Binding an AMP-dependent synthetase/ligase domain from Giardia intestinalis

This site on the Giardia intestinalis AMP-dependent synthetase/ligase domain-containing protein poses a mixed chemical problem: a binder must cover a greasy helix while accommodating the exposed backbone and basic side chains around it. Nothing here is measured in a laboratory; structures and outcomes alike are computed.

Target: MLEDTPITRLRIGMKEVLRLTRTRSTSLVAIFSTLPLHNLPLLLAMTALHKGVPYTILPPGDEFRKRAIKEFKIAGAPIAVAIVGAPINDTTIVSNASDSGVLLKEQGHIYTYVTNNNNTRKA

Starting 91-residue minibinder, the first baseline: GLFIDFTKIDDDGRTSTLRVVTSLNDLRTALRVVFGDDDDDDDLPTRYRMRIEDLDDGSISDFTFVFDPGDGNITVVDGPPDPSIADFLFN

Predicted starting complex, target first:
């Protein structure tokens, strides 16, 4: 579970997270955003896709974000949290990174990290 | 706003897709930053498909391009006869 990841594996700060993504130095990048994606969340998601770095898009109120605020004692909410070290083995269902417009319209939705396999639909 | 279906296509045909809603200007800005890094990487050229649906009028632009990290060039290799959206995105 993301919420159980040791704090020593967590990195915050938009510049640092982007740097880690560009150098492929992360096990996962969690991006906290509503839809539509704009500005920094969009940039980070596209950078992760381009670099082949696993990422997930989570709601702004996600418990993982709340934990990061508490653990790092920051005044604002982080746009993203990078996880470094060993790969994340939690198998979030990889659908077409968000099933097409269906996921955007109906459920809001499952944002999981992207794999290099052909996309599969969520069961 | 725009609905974007942005797919990276690997050498072995594997695909990874980002599906987002954004604006044309935000998309252009993000593309310039993502592909505007120094291009001395030894990575091979990477193929992408971009499908853009304008949510206001329903128009669709669907094209394929290649990014070459050696020279930083982006080449549209398959797309609609009117290249205006791709031209705006990549200059």
């Amino acid at each position: 579970m993301l919420e159980d990841t040791p704090i020593t594996r967590l990195r915050i700060g938009m510049k640092e997270v982007l740097r880690l993504t560009r150098t492929r130095s992360t096990s996962l990048v969690a991006i906290f955003s509503t839809l539509p994606l704009h500005n920094l969340p969009l940039l980070l998601a596209m950078t992760a896709l381009h670099k082949g770095v696993p990422y997930t898009i989570l709601p702004p109120g996600d418990e993982f974000r709340k934990r990061a605020i508490k653990e790092f004692k920051i005044a604002g909410a982080p746009i993203a949290v990078a996880i470094v070290g060993a790969p994340i083995n939690d198998t979030t269902i990889v659908s077409n990174a968000s099933d097409s417009g269906v996921l955007l319209k109906e459920q809001g939705h499952i944002y999981t990290y992207v794999t290099n396999n052909n996309n599969t639909r969520k069961a | 706003g725009l609905f974007i279906d942005f797919t990276k296509i690997d050498d072995d045909g594997r695909t990874s897709t980002l599906r987002v809603v954004t604006s044309l200007n935000d998309l252009r800005t993000a593309l310039r930053v993502v592909f505007g890094d120094d291009d001395d990487d030894d990575d091979l050229p990477t193929r992408y498909r971009m499908r853009i649906e304008d949510l206001d009028d329903g128009s669709i632009s669907d094209f394929t391009f290649v990014f070459d990290p050696g020279d930083g060039n982006i080449t549209v290799v398959d797309g609609p006869p009117d290249p205006s959206i791709a031209d705006f995105l990549f200059n």

Substitutions always refer to the binder.

1. K8R changes a first-strand lysine that rests against target Leu49 and His50 and hydrogen-bonds to the His50 backbone. It is predicted to stabilize the complex and becomes the baseline. Arginine keeps the hydrogen bond and the Leu49 contact, but lies near the like-charged target Arg24, so the contacts offer no clear explanation.

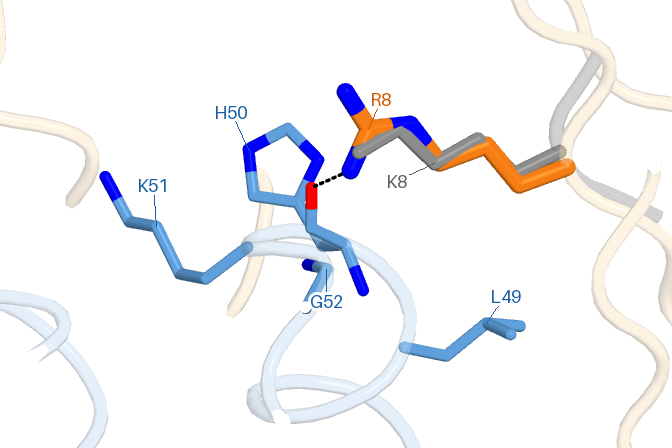
K8R beside target Leu49 and His50, with the old side chain gray, the new one orange and target residues blue. In every panel, a dashed line is a polar contact in that particular model; the text counts only contacts that most of the models share.

2. V20I enlarges a second-strand valine that touches target Leu37. The variant is a weaker predicted binder, and valine stays. Isoleucine meets target Leu42 and Met46 instead, and the pose shifts, costing binder Val21 its backbone hydrogen bond to Leu37 and breaking salt bridges to target Arg24 and Lys51. The extra bulk probably pushes the strand out of place.

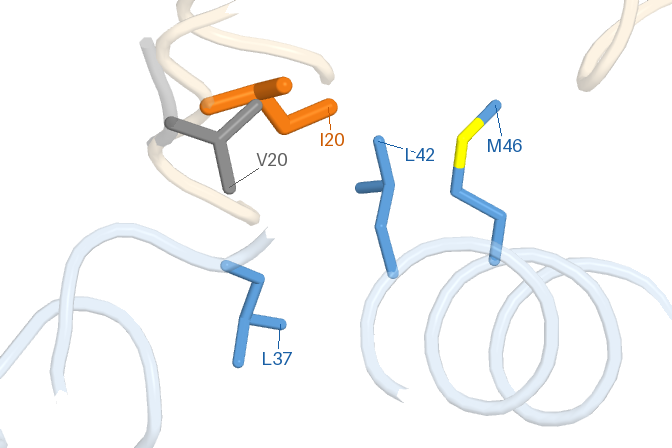
V20I with target Leu37, Leu42 and Met46, the old binder overlaid on the new pose.

3. D43W replaces a loop aspartate paired with target Arg24 and Lys51. Predicted affinity is on a par with the baseline, which stands. Tryptophan finds no lasting contact, but the pose shifts and binder Asp42 takes over both salt bridges, suggesting that this acidic loop has charges to spare.

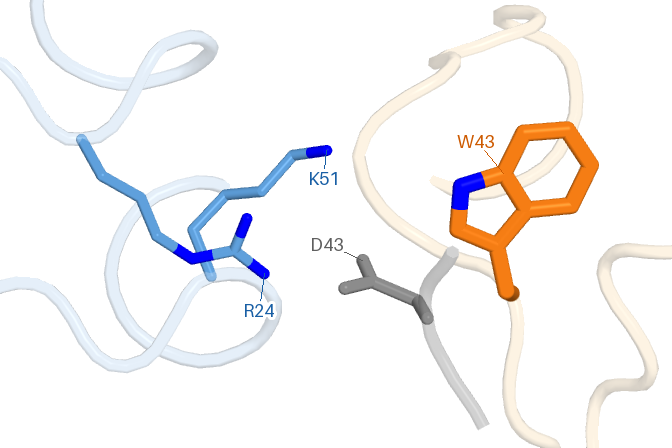
D43W with target Arg24 and Lys51.

4. R8Q removes the charge from the residue touching target Leu49 and the His50 backbone. The modelled complex is about as tight as before, and arginine is retained. Glutamine hydrogen-bonds to the backbone of both residues, though binder Asp43 loses its bridge to target Lys51. Hydrogen bonding seems to matter more here than positive charge.

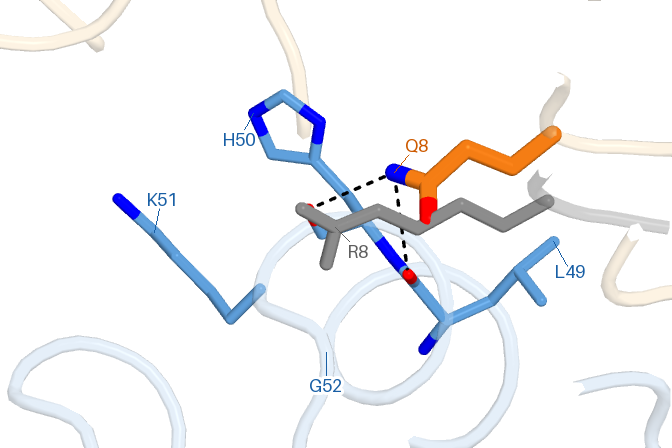
R8Q beside target Leu49 and His50.

5. T22V/F35Y alters a strand threonine, which bonds to the target's Leu37 backbone and touches its Leu42, and a helix phenylalanine lying against its His50. Predicted binding is greatly diminished, and the pair is discarded. The binder can no longer be placed reliably. Valine lacks threonine's hydroxyl and tyrosine adds one to a packed ring; either could be responsible.

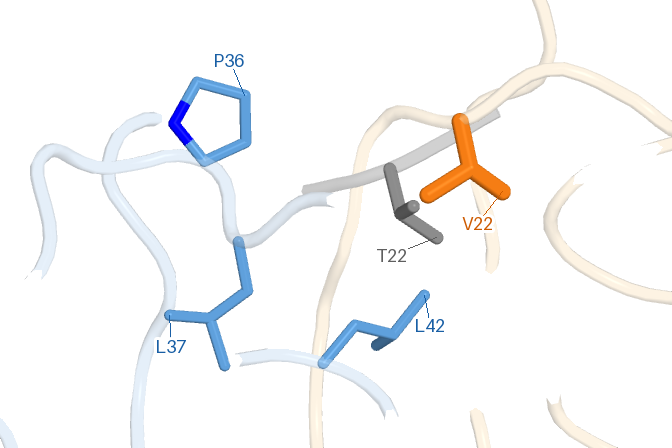
T22V with target Pro36, Leu37 and Leu42.

6. R19M/F67M replaces a strand arginine near the like-charged target Arg121 and a fourth-strand phenylalanine against target His50. The binder ends up far weaker in the prediction, so neither is kept. No trustworthy pose emerges. Losing the ring beside His50 is a plausible cause, but the two effects cannot be separated.

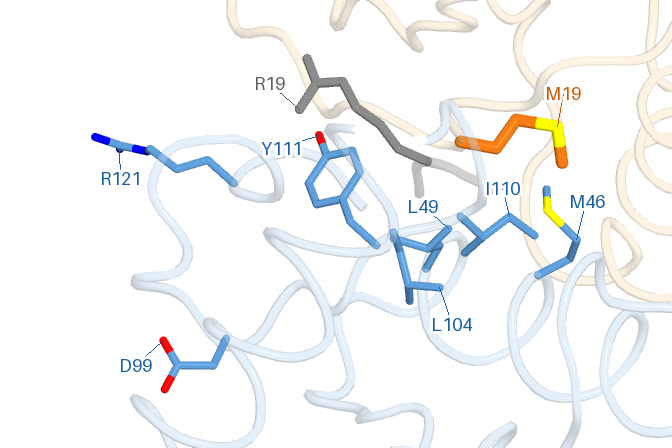
R19M with nearby target residues, including Tyr111 and Arg121.

7. R19K changes only that arginine near target Arg121, preserving its charge. It is predicted to destabilize the complex and is dropped. Lysine just grazes target Tyr111, while binder Val20 gains contact with target Leu42. Neither change accounts for the loss.

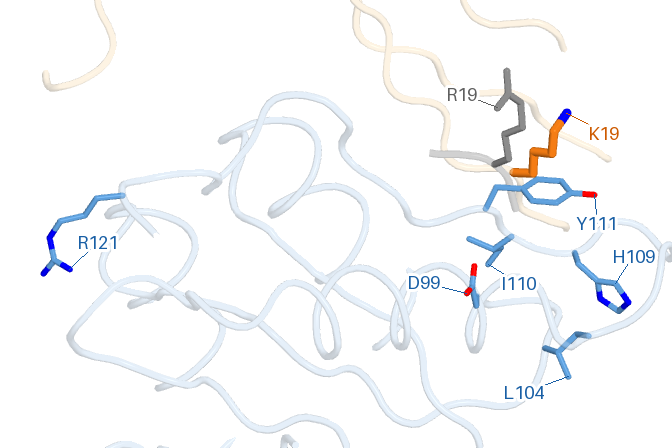
R19K near target Tyr111 and Arg121.

8. V21P replaces the strand valine that touches target Pro36 and shares a backbone hydrogen bond with target Leu37. The variant is a stronger predicted binder and becomes the baseline. Proline keeps both interactions, presumably bonding through its carbonyl, and also reaches target Leu35. This wider hydrophobic contact may outweigh the packing that binder Leu18 and Thr22 lose on target Met46 and Leu42, respectively.

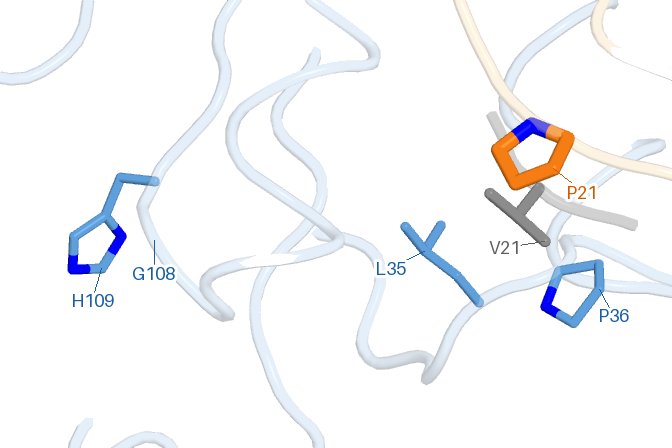
V21P against target Leu35 and Pro36.

9. T29F/V33E changes a threonine with no stable target contact and a valine touching target Leu43, both on the first helix. The binder shows a computed gain in affinity, and both are carried forward. Phe29 spreads over target Asn39, Leu40 and Leu43, while Glu33 still touches Leu43. Binder Asp26 now bonds to the Asn39 backbone and Thr22 regains target Leu42, although Ala30 leaves target Met46. The new aromatic packing is an attractive explanation, but neither substitution is tested alone.

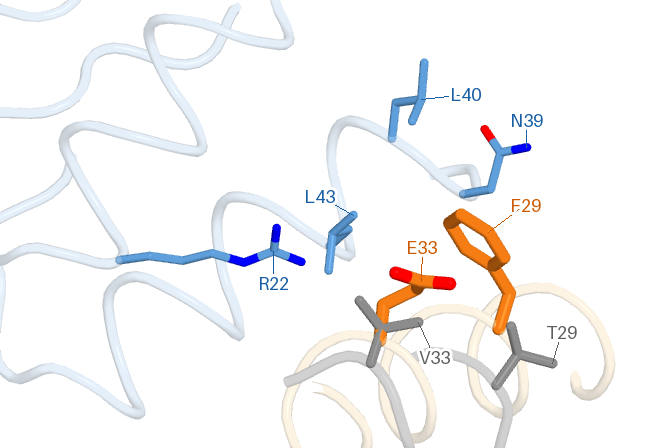
T29F/V33E with target Arg22, Asn39, Leu40 and Leu43.

10. E53K reverses a third-strand charge that has no persistent target partner. The modelled complex is essentially as tight as the baseline, so glutamate remains. Lysine finds no partner either. Elsewhere, binder Asp41 pairs with target Arg24 and binder Arg8 loses its packing on target Leu49, with no evident net effect.

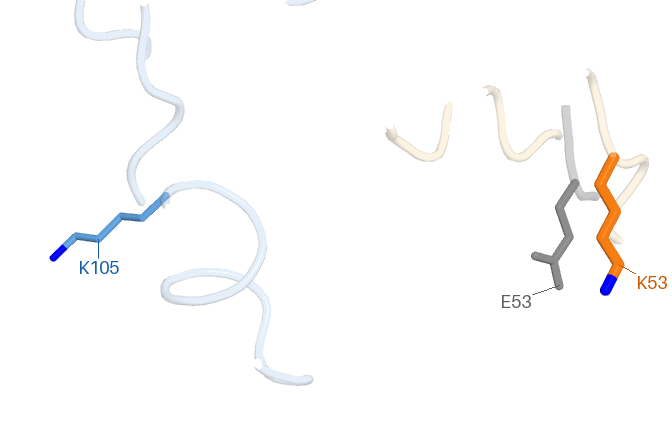
E53K with target Lys105.

11. F35L removes the helix ring that lies against target His50. Binding appears diminished in the prediction, and phenylalanine stays. Leucine makes no consistent target contact, and a new one between binder Asp37 and target Arg22 does not compensate. The histidine probably needs the reach and flat face of the ring.

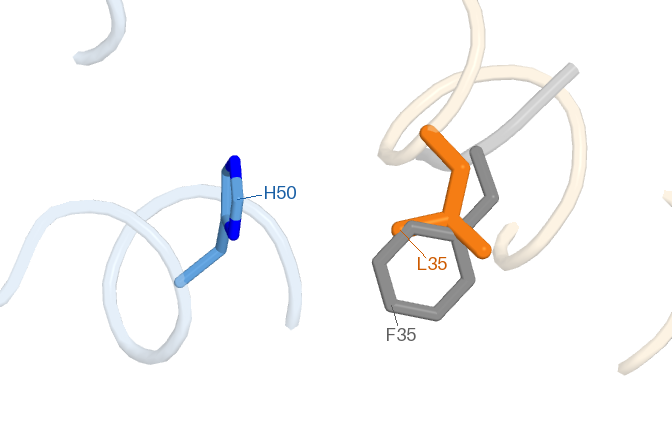
F35L beside target His50.

12. L27I rearranges a helix leucine that sits on target Leu42 and Met46. The binder comes out weaker in the model, and leucine is kept. Isoleucine only brushes Leu42, loses Met46 and accompanies a shift in pose. Branching nearer the backbone likely spoils the fit, despite identical size.

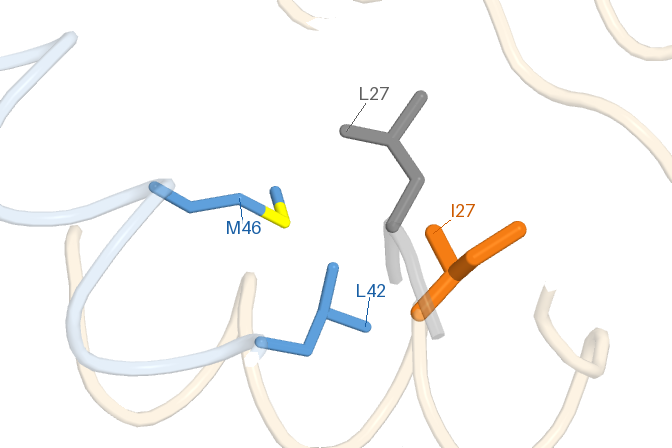
L27I with target Leu42 and Met46.

13. R19L replaces the arginine, which by now only skims target Gly101 and Tyr111. Predicted stability is about unchanged, and the baseline stands. Leucine makes similarly faint contact with Tyr111. Charge therefore seems dispensable here, which leaves the earlier lysine result unexplained.

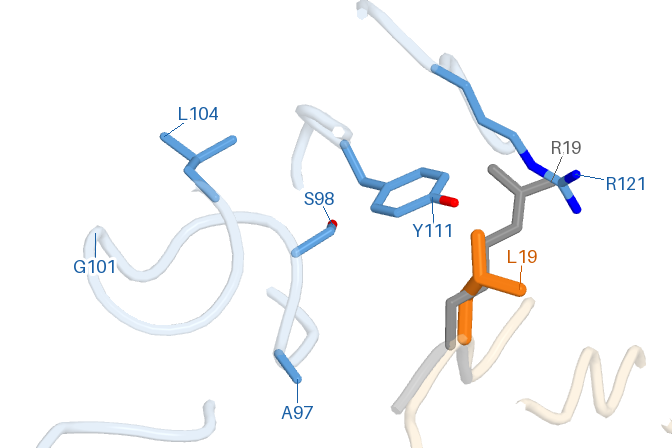
R19L near target Gly101 and Tyr111.

14. E53D shortens the third-strand glutamate, which has no regular target contact. The variant is an equivalent predicted binder and is not adopted. Aspartate is also unengaged, as expected for a position outside the interface.

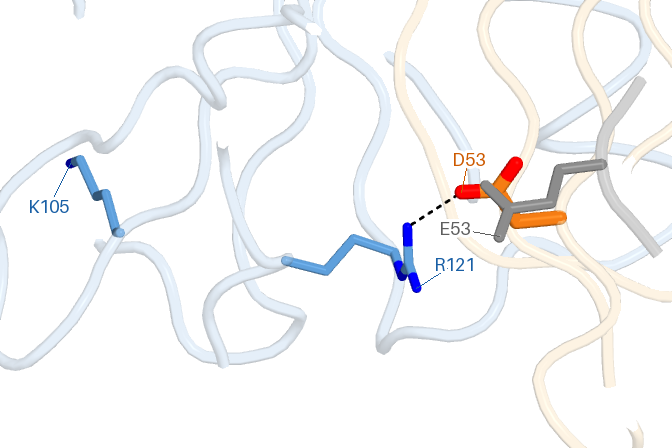
E53D with target Lys105 and Arg121.

15. P21F/E53F puts aromatic rings in place of the proline on target Leu35 and Pro36 and of the unengaged glutamate. Computed affinity roughly matches the baseline, which is retained. Phe21 reproduces proline's contacts, including the backbone bond to target Leu37, while Phe53 stays unengaged. Reaching Leu35 may thus matter more than proline's rigidity.

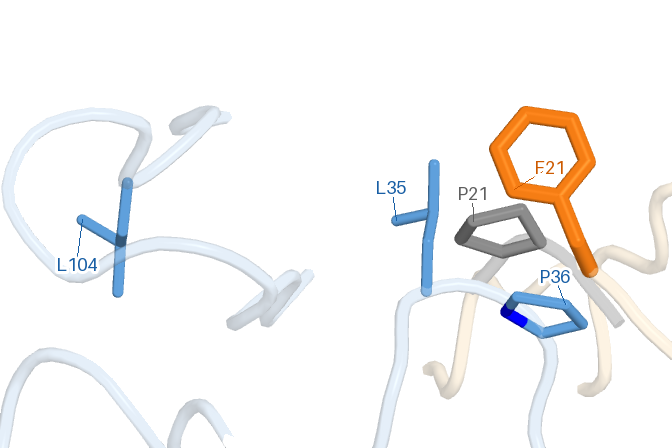
P21F against target Leu35 and Pro36.

16. L27Q/L31Y changes two helix leucines that cover target Met46, the first also touching target Leu42. The predicted complex is far looser, and both are rejected. No dependable pose remains. Polar groups and extra bulk probably disrupt this greasy patch, though the blame cannot be apportioned.

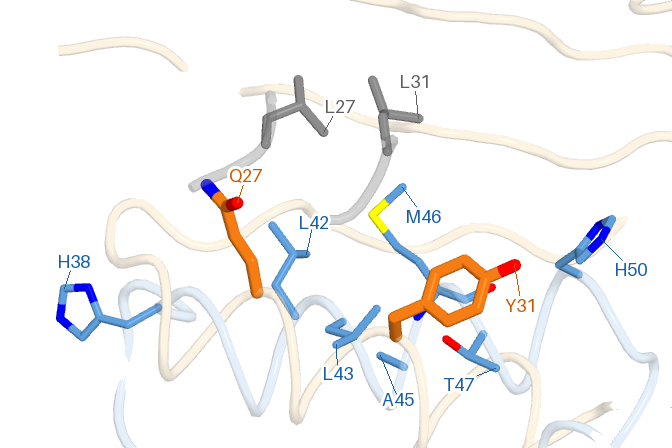
L27Q/L31Y overlaid on the earlier design's pose, with target residues including Leu42 and Met46.

The best design comes from variant 9 and carries K8R/V21P/T29F/V33E. It is predicted to bind far better than the starting design, with a confidently modelled interface.

Final sequence: GLFIDFTRIDDDGRTSTLRVPTSLNDLRFALREVFGDDDDDDDLPTRYRMRIEDLDDGSISDFTFVFDPGDGNITVVDGPPDPSIADFLFN

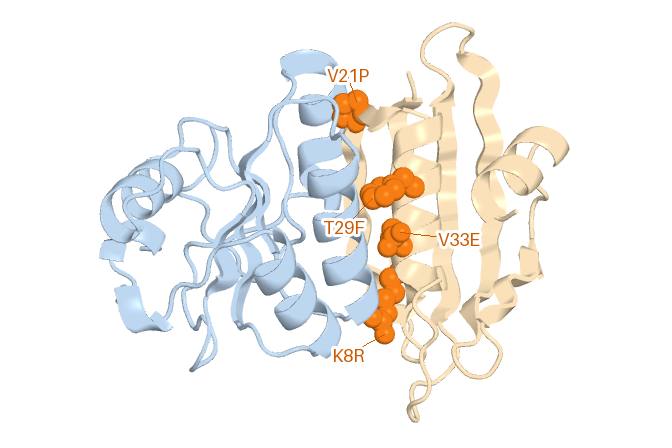
The final complex, with the target pale blue, the binder pale orange and side chains that differ from the start as orange spheres.

The predictions favor close hydrophobic coverage of the target helix from Leu42 to His50. Binder Phe6, Leu18, Leu27, Ala30, Leu31 and Val34 supply it, with leucine preferred to isoleucine at 27. Phe29, gained together with Glu33, extends coverage to target Leu40. Target His50 is surrounded by binder Phe35, Tyr48 and Phe67, and a ring outperforms leucine at 35.

Along the target's Leu35 to Leu37 loop, the models favor a compact Val20, proline or phenylalanine at 21, and backbone hydrogen bonding, to which binder Thr22 also contributes. Position 8 suits arginine or glutamine, both able to bond to target backbone, and the acidic loop can serve target Arg24 from several positions. Position 53 tolerates varied chemistry, while 19 accepts leucine but fares worse with lysine.

The changes to avoid are added bulk at 20, leucine at 35, isoleucine at 27, and the combinations T22V/F35Y, R19M/F67M and L27Q/L31Y, each of which disturbs residues facing target Met46 or His50.